Q: The target is ComE operon protein 1 from Vibrio: MFNMKWILTLCLFVFAPFSMAADSATDKYEGIEITVNINTATAEEIATMLKGIGEKKAQSIVDYREEHGPFKTAADLKSVKGIGEATVKKNEDRILL

The starting antibody Fv, numbered sequentially along each chain, is: VH: QVQLVQSGAEVKKPGASVKVSCKASGYDLTEYQMNWVRQAPGQGLEWMGWIFAGNGFTDYAQKVQGRVTMTADTSTSTAYMDLRSLRSDDTAVYYCAREDDETVGNGFDVWGQGTTVTVSS VL: DIVMTQTPLSLSVTPGQPASISCKSSQSLLGKSGTNLLYWYLQKPGQPPQLLIYEASNRASGVPDRFSGSGSGTDFTLKISRVEAEDVGIYYCMQNLDTPLTFGQGTKVEIK

Here is the predicted structure of the unmutated complex.
């Protein structure tokens, strides 16, 4: 549902034609504040919204919270196998609980 | 066996562009961050940026912001670094390096062999 | 930007003797979960860098136990208990706490 490829396509057709996407070569979501609730979001939403977290690691986040209960802090993500502290740090402004 | 193989050496004039490729094998490119690091002759290492091929996010060093584009083609398992408006001080060896947060805590555990880019008038 | 300062910049070592390299950061590299985001690489002549130490003190796979890392916060040390000929090259510390990622200037280790 939060497939970033679909969101990017929509933005290009509606308000930001191709030239604006070219100016944003470094961040396809520039100008959009991105946050995701790691206690309620699906694995697909997590993988779409968080830096450095693909489908496998996003599923590990979901599996972890289902087994151990909801995360209390963003730093608790380091407890998930395959997620390093630098990866958590780069997402601090994107994570809601 | 995890491996990163980069494109061959390039000689460019000031004002041109260069696109360096980095082909990944032995792992899923979409699950790991790819960093680009350069090294001018006789100098230390300078980080240029990263791309996460899984969702396309990038972050670039301010020094090259506006001149660099990092992309990935997941169907060929290849990352790219495109540096535009080349200057003579862009002469360097360019490395791709995999950031592995699973086994080495966000260290760069695999490096490409390097691509020499020479910019001369 | 986090400045990484290595000392010494050059080291000439008799084979079998110890070597020690200091890396100091302009701000703490300690993350919120207590991890030091500090890494050591060796670049042997004509080769790309290779990871030696991650998170200040952990040896990467295949790295001999004569290499050890220590320190926390802003002060870090790489030690080689007995330098061998294959240890020749340039050693770099790196931080991965904040972008831009930054390296120390490098320490060249040579055999005397």
């Amino acid at each position: 549902m939060f497939n970033m490829k679909w969101i990017l396509t929509l933005c290009l057709f509606v308000f930001a034609p191709f030239s604006m996407a070219a100016d944003s070569a470094t961040d396809k979501y520039e100008g959009i504040e991105i946050t995701v609730n790691i206690n309620t979001a699906t694995a697909e939403e997590i993988a779409t919204m968080l830096k450095g977290i693909g489908e496998k690691k996003a599923q590990s986040i979901v599996d972890y919270r289902e087994e151990h209960g909801p995360f209390k802090t963003a730093a608790d993500l380091k407890s998930v196998k395959g997620i390093g502290e630098a990866t958590v740090k780069k997402n601090e402004d994107r994570i809601l609980l | 066996q995890v491996q990163l193989v980069q494109s061959g050496a390039e000689v460019k004039k000031p004002g041109a562009s260069v696109k360096v490729s980095c082909k990944a094998s032995g792992y899923d490119l979409t699950e790991y961050q790819m960093n680009w690091v350069r090294q001018a002759p006789g100098q230390g290492l300078e980080w240029m940026g990263w791309i996460f091929a899984g969702n396309g996010f990038t972050d670039y060093a301010q020094k090259v912001q506006g001149r660099v584009t990092m992309t990935a083609d997941t169907s060929t398992s290849t990352a790219y670094m495109d540096l535009r408006s080349l200057r003579s001080d862009d002469t360097a060896v360019y490395y791709c390096a995999r950031e592995d947060d699973e086994t080495v805590g966000n260290g760069f555990d695999v490096w490409g062999q390097g691509t020499t880019v020479t910019v001369s008038s | 930007d986090i400045v990484m300062t290595q000392t010494p910049l050059s080291l000439s070592v008799t084979p079998g003797q110890p070597a020690s390299i200091s890396c100091k950061s302009s701000q703490s590299l300690l993350g919120k979960s207590g991890t030091n985001l500090l890494y050591w690489y060796l670049q042997k002549p004509g080769q790309p860098p290779q990871l030696l130490i991650y998170e200040a003190s952990n040896r990467a796979s295949g790295v001999p136990d004569r290499f050890s890392g220590s320190g926390s916060g802003t002060d870090f040390t790489l030690k080689i208990s007995r330098v061998e000929a294959e240890d020749v090259g340039i050693y770099y510390c790196m931080q991965n706490l904040d972008t831009p990622l930054t390296f120390g200037q490098g320490t060249k280790v040579e055999i005397k």

A: Every structure and binding outcome here is predicted rather than measured.

Q: The first mutant combines heavy-chain E31->D and light-chain S33->Y. E31 lies against target G54 and K56 and hydrogen-bonds along E55 to K57, while S33 hydrogen-bonds to target E85. How does it fare?

A: It ranks lower than the starting design, which remains the current lead. D31 loses G54 and the bonds to the E55 and K56 backbone, perhaps through shorter reach. Y33 spreads over target A75, K78, E85 and V88 but lacks serine's side-chain bond to E85. Either mutation could be responsible.

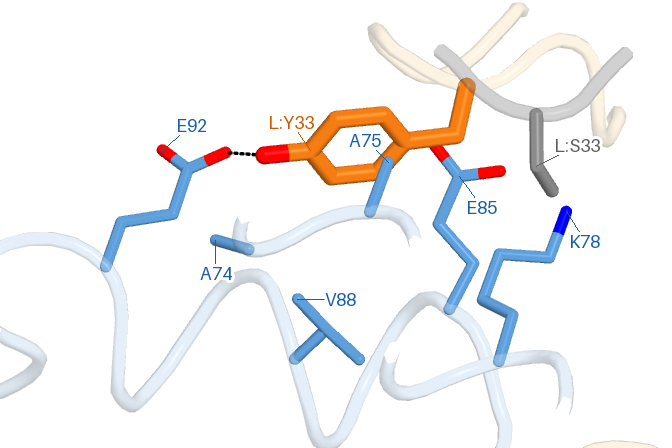
Light-chain S33->Y, with the old side chain gray, the new one orange, and target residues including K78 and E85 blue. These views use one predicted model apiece and draw its polar contacts as dashes; a bond that most other predictions lack is treated as absent in the text.

Q: Heavy-chain E102 rests against target G82. What does E102->S do?

A: It is expected to reduce affinity. Serine only grazes G82, and heavy-chain N106 loses contact with target G84. Removing a negative charge near several target lysines may also matter.

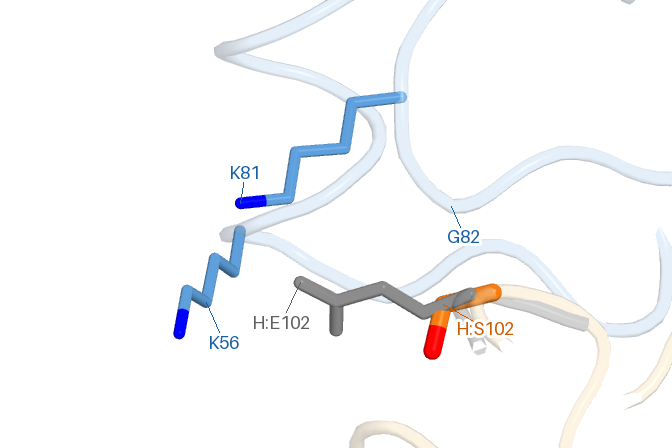
Heavy-chain E102->S beside target K56, K81 and G82.

Q: What about heavy-chain E31->Y, replacing the glutamate that bonds to the backbone of target E55 and K56?

A: This mutant is predicted to bind far more weakly, and no reliable binding arrangement emerges. A bulky ring probably cannot reproduce the way glutamate's carboxylate accepts hydrogen bonds from that backbone.

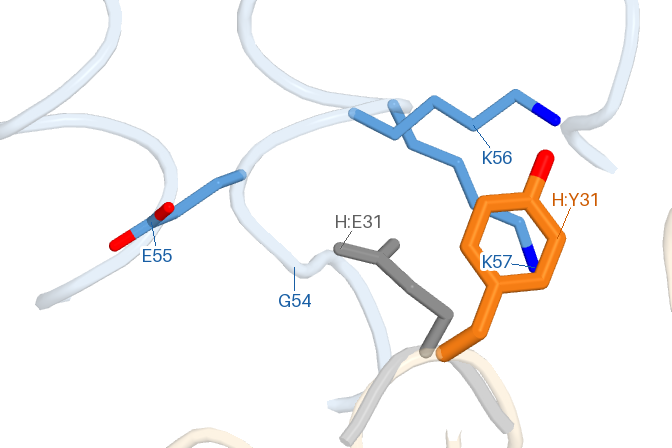
Heavy-chain E31->Y overlaid on the earlier design's pose, with target G54 to K57.

Q: Heavy-chain G56 has no stable target contact. Light-chain T35 touches target K78 and E85 and hydrogen-bonds to E85. How does G56->E with T35->S compare?

A: The pair is expected to enhance affinity and becomes the current lead. E56 makes no lasting contact either. S35 keeps the hydrogen bonds to E85 but gives up threonine's packing, and light-chain S33 loses its side-chain bond to E85. These contacts do not explain the gain, and neither mutation can be credited alone.

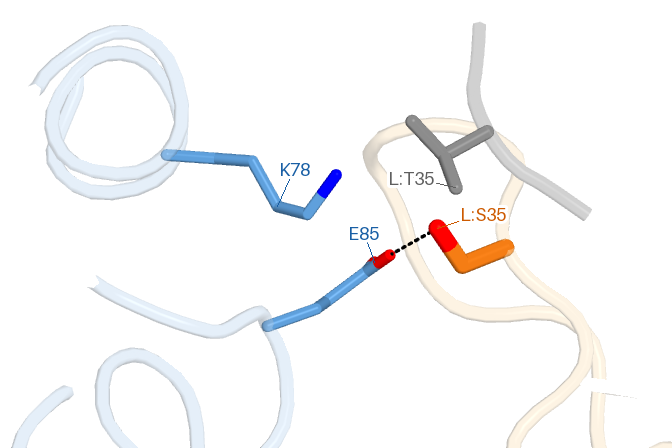
Light-chain T35->S beside target K78 and E85.

Q: In this lead, heavy-chain E102 meets target G82, while light-chain S33 touches target K78 and E85, bonding to E85 through its backbone. What if E102->S and S33->Y come together?

A: The mutant ranks far lower. S102 hardly reaches G82, and heavy-chain N106 loses its bond to the target A86 backbone. Y33 adds contacts with target A75 and V88 and hydrogen bonds to K78 and E92, which apparently do not compensate.

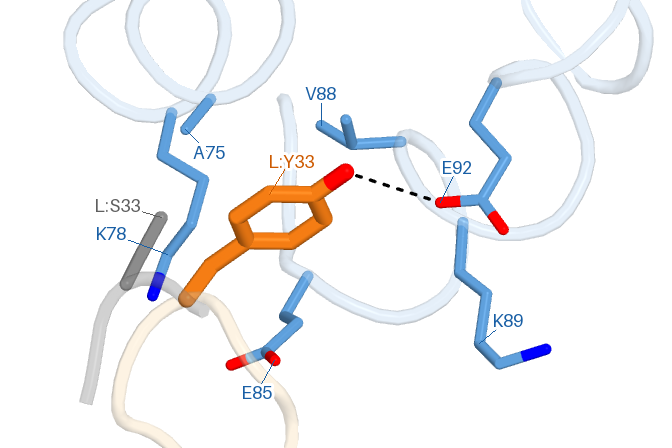
Light-chain S33->Y among target A75, K78, E85, V88 and E92.

Q: And light-chain S33->Y alone, at that same spot against target K78 and E85?

A: It is predicted to be deleterious. Tyrosine again reaches A75 and V88, and its backbone bonds to K78. The contacts leave the decline unexplained, but they show that touching more of the target need not improve a design.

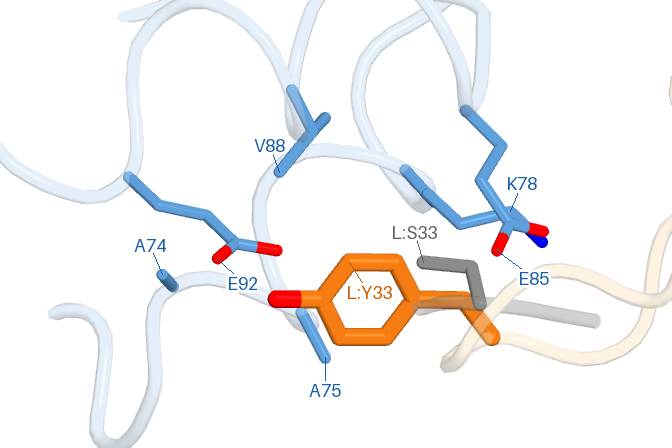
Light-chain S33->Y with target A74, A75, K78, E85 and V88.

Q: How does heavy-chain E102->S, next to target G82, do by itself in the current lead?

A: It is expected to be a much weaker binder. Serine still touches G82, and new contacts appear elsewhere, including a salt bridge from light-chain E55 to target K78. Direct contacts therefore do not account for the drop; lost long-range attraction to the target's lysines might.

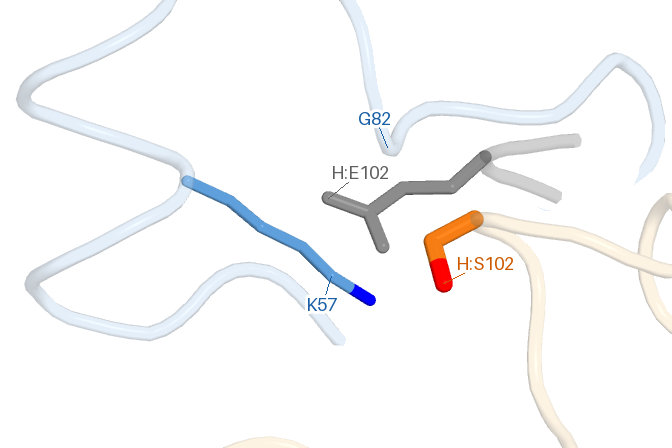
Heavy-chain E102->S beside target K57 and G82.

Q: Heavy-chain N106 sits against target G84 and A86, hydrogen-bonding to the A86 backbone and to T87. What follows from N106->W?

A: Predicted affinity falls sharply, and the complex cannot be modelled with confidence. Asparagine's small amide suits the start of this target helix, where tryptophan is probably too large and cannot make the same bonds.

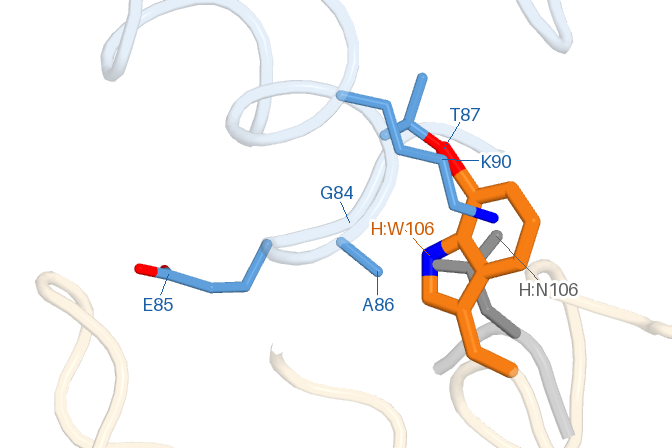
Heavy-chain N106->W with target G84, A86, T87 and K90.

Q: Light-chain S35 bonds to target E85 through both backbone and side chain. What happens with S35->R?

A: It ranks far lower, with no dependable placement on the target. Arginine could in principle pair with E85, but the site seems to suit a short hydroxyl side chain, and nearby target K78 may repel a positive charge.

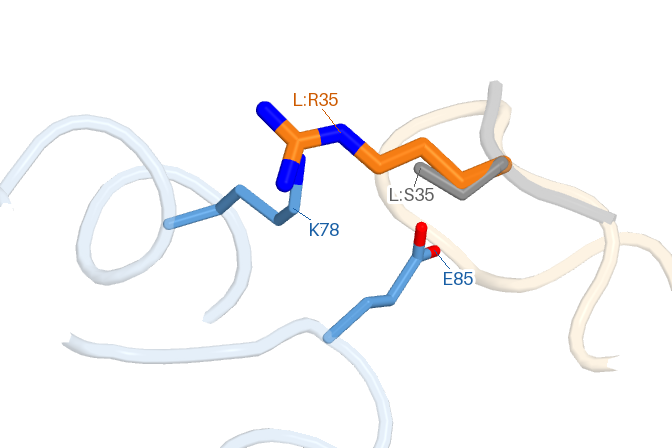
Light-chain S35->R overlaid on the earlier design's pose, with target K78 and E85.

Q: Heavy-chain F57 lies across target M49, L50, K51 and R94. How does F57->M fare?

A: It is predicted to bind more weakly. Methionine keeps M49, L50 and K51 but loses R94, suggesting that a flexible chain covers this patch less well than a flat ring.

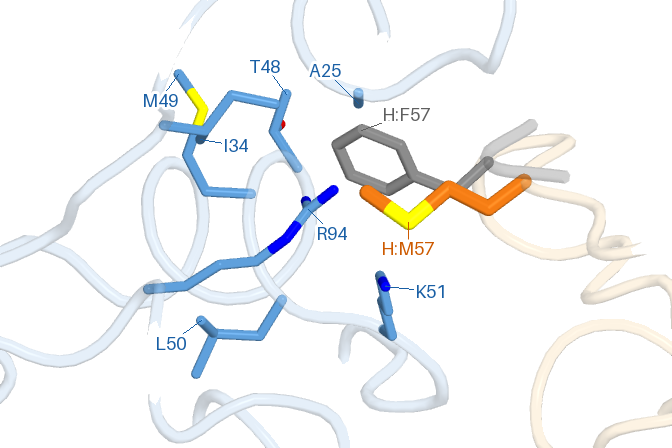
Heavy-chain F57->M among target M49, L50, K51 and R94.

Q: And heavy-chain F57->R, on that same patch?

A: That is predicted to be strongly deleterious, and the binding geometry becomes uncertain. A likely cause is putting a positive charge beside target K51 and R94 in place of nonpolar packing.

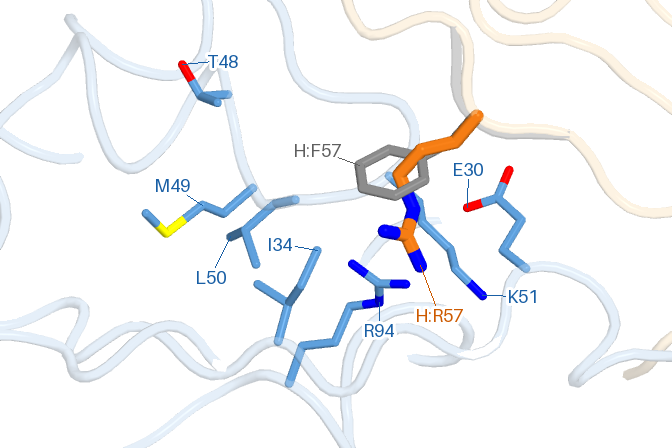
Heavy-chain F57->R overlaid on the earlier design's pose, with target M49, K51 and R94.

Q: Heavy-chain F52 covers target G52, I53 and G54. What does adding a hydroxyl with F52->Y do?

A: It is expected to reduce affinity. Tyrosine keeps those contacts and adds a hydrogen bond to the G54 backbone, while light-chain K32 loses its salt bridge to target E92. The new bond may not repay the cost of stripping water from the hydroxyl.

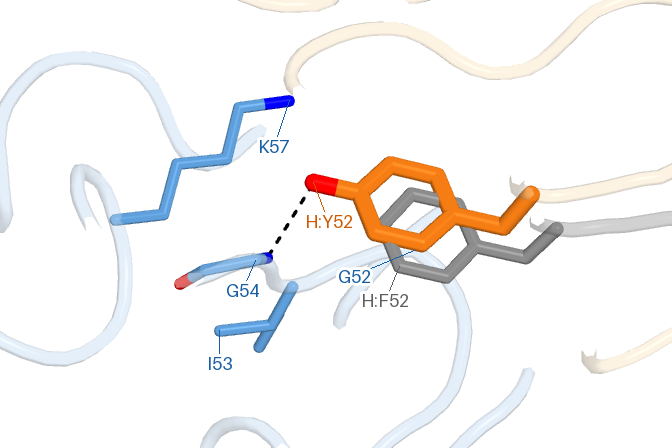
Heavy-chain F52->Y beside target G52, I53, G54 and K57.

Q: Returning to heavy-chain F57 and its contacts with target M49, L50, K51 and R94, what about F57->L?

A: The mutant ranks lower. Leucine retains K51 and R94 but loses M49 and L50, although heavy-chain D59 gains a salt bridge to K51. As with methionine, hydrophobicity seems insufficient without the ring's breadth.

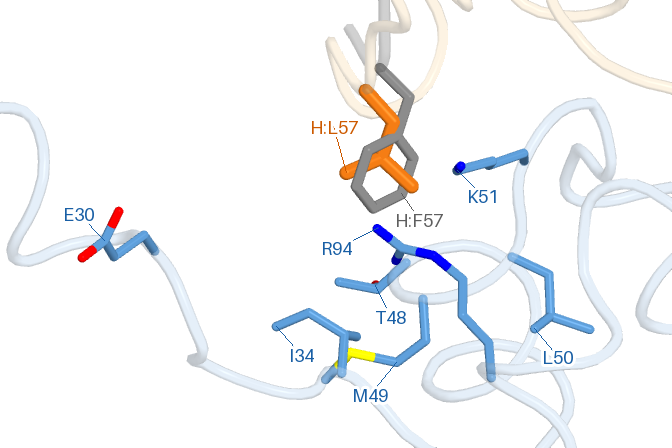
Heavy-chain F57->L among target M49, L50, K51 and R94.

Q: Heavy-chain D101 forms a salt bridge with target K57 and hydrogen-bonds to T87 and the G84 backbone. Its neighbour E102 touches target G82. What comes of D101->Y with E102->D?

A: Much weaker binding is predicted, with no trustworthy pose. Tyrosine cannot form that salt bridge, and aspartate at 102 holds its charge on a shorter arm. Both could contribute, and their effects cannot be separated here.

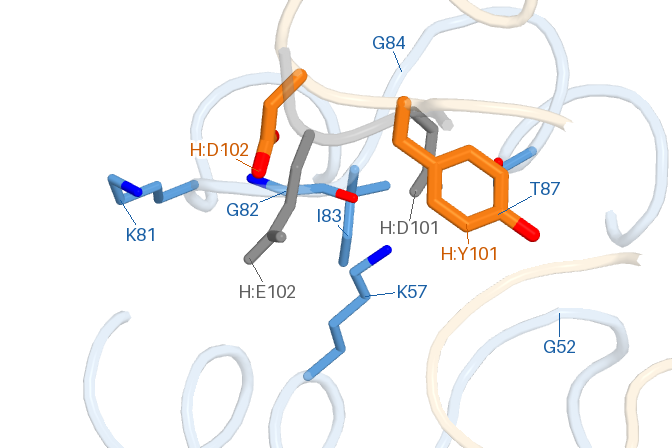
Heavy-chain D101->Y and E102->D with target K57, G82, G84 and T87.

Q: Light-chain T99 makes no consistent contact with the target. What is the effect of T99->L?

A: It is predicted to be beneficial, and this mutant becomes the current lead. Leucine does not engage the target either, but in the heavy chain Q33 gains a hydrogen bond to target T87, W50 meets K90, and D59 forms a salt bridge with K51. Leucine may act indirectly, by adjusting how the neighbouring loops sit.

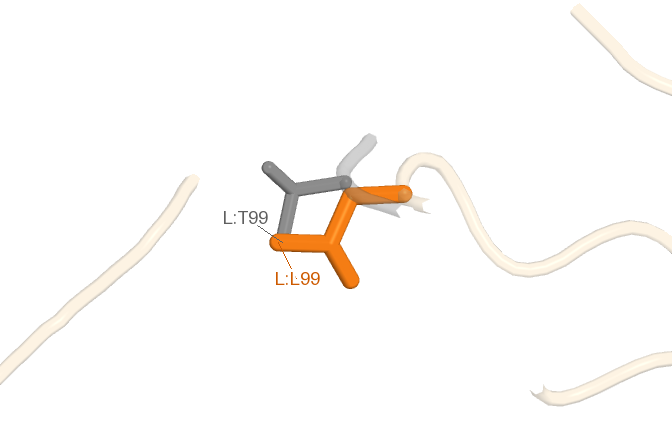
Light-chain T99->L, with no target residue close enough to be drawn.

Q: Light-chain S33 now bonds to the target A75 backbone as well as contacting K78 and E85. How does S33->Y do in this setting?

A: It ranks far lower. Tyrosine touches A75 and E85 but loses K78 and the bond to A75. Heavy-chain Q33 also loses its bond to target T87, and heavy-chain D101 its packing against I83 and G84. The larger ring may nudge the wider interface out of position.

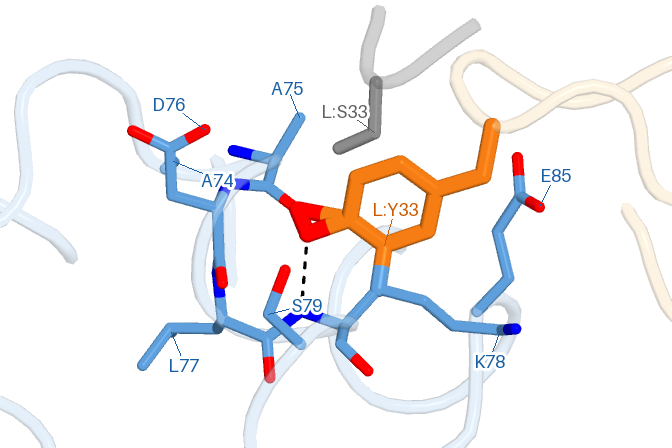
Light-chain S33->Y beside target A75, K78 and E85.

Q: Heavy-chain E102 contacts target G82, and light-chain G31 just brushes target E85. What about E102->T with G31->A?

A: Together they are expected to reduce affinity greatly. T102 keeps G82 and A31 settles against E85, but light-chain S33 loses its hold on target A75 and K78. Losing the charge at 102 would fit the serine results, though alanine may share responsibility.

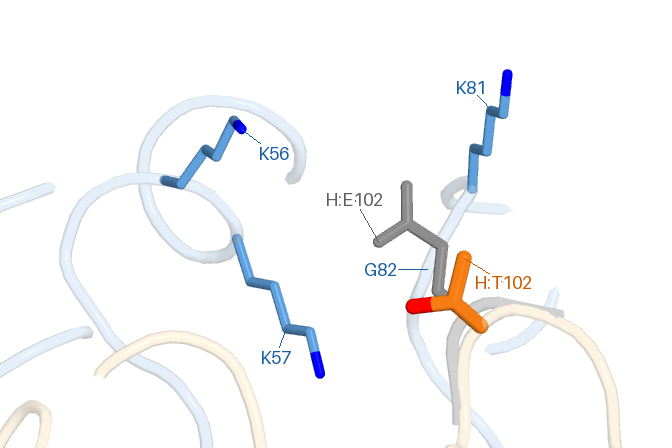
Heavy-chain E102->T with target K56, K57, K81 and G82.

Q: Heavy-chain Q33 touches target G52 and K90 and hydrogen-bonds to T87 and K90. How does Q33->I compare?

A: It is predicted to bind more tightly and becomes the current lead. Isoleucine gives up the hydrogen bonds but still meets G52 and K90. Heavy-chain F52 now reaches target K51, and heavy-chain N55 touches T48 and bonds to its backbone. A compact nonpolar side chain may let this region fit more closely.

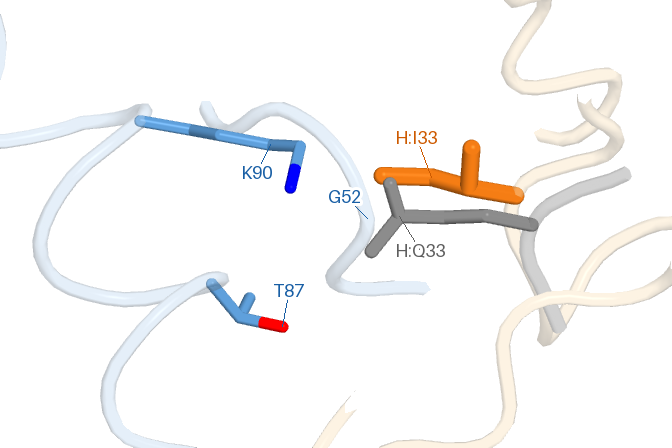
Heavy-chain Q33->I beside target G52, T87 and K90.

Q: Which design is best overall?

A: That lead, carrying heavy-chain Q33->I and G56->E with light-chain T35->S and T99->L. It has a confidently modelled interface and is expected to be a much stronger binder than the start: VH: QVQLVQSGAEVKKPGASVKVSCKASGYDLTEYIMNWVRQAPGQGLEWMGWIFAGNEFTDYAQKVQGRVTMTADTSTSTAYMDLRSLRSDDTAVYYCAREDDETVGNGFDVWGQGTTVTVSS VL: DIVMTQTPLSLSVTPGQPASISCKSSQSLLGKSGSNLLYWYLQKPGQPPQLLIYEASNRASGVPDRFSGSGSGTDFTLKISRVEAEDVGIYYCMQNLDLPLTFGQGTKVEIK

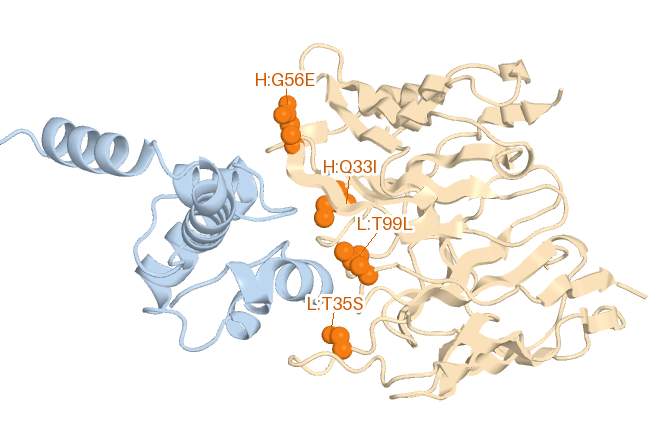
The final complex, with the target pale blue, the binder pale orange, and side chains that differ from the start as orange spheres.

Q: What does this target want from a binder?

A: The predictions favor heavy-chain aromatics against target M49 to G54: W50, with phenylalanine at 52 and 57. Isoleucine is preferred to glutamine at heavy-chain 33. Around them, acidic residues face the target's lysines: heavy-chain E31, D59, E99, D101 and probably E102, plus light-chain D98. Small polar side chains suit close hydrogen bonding, with heavy-chain N55 at the target backbone around T48, heavy-chain N106 at A86 and T87, and light-chain S33 and S35 around E85. Positions without direct contact, such as light-chain L99, can also help.

The predictions disfavor bulky replacements at heavy-chain 31 and 106 or light-chain 33 and 35. In the heavy chain, they also argue against losing the ring at 57, adding a hydroxyl at 52, or removing the acid at 102, even when new contacts appear.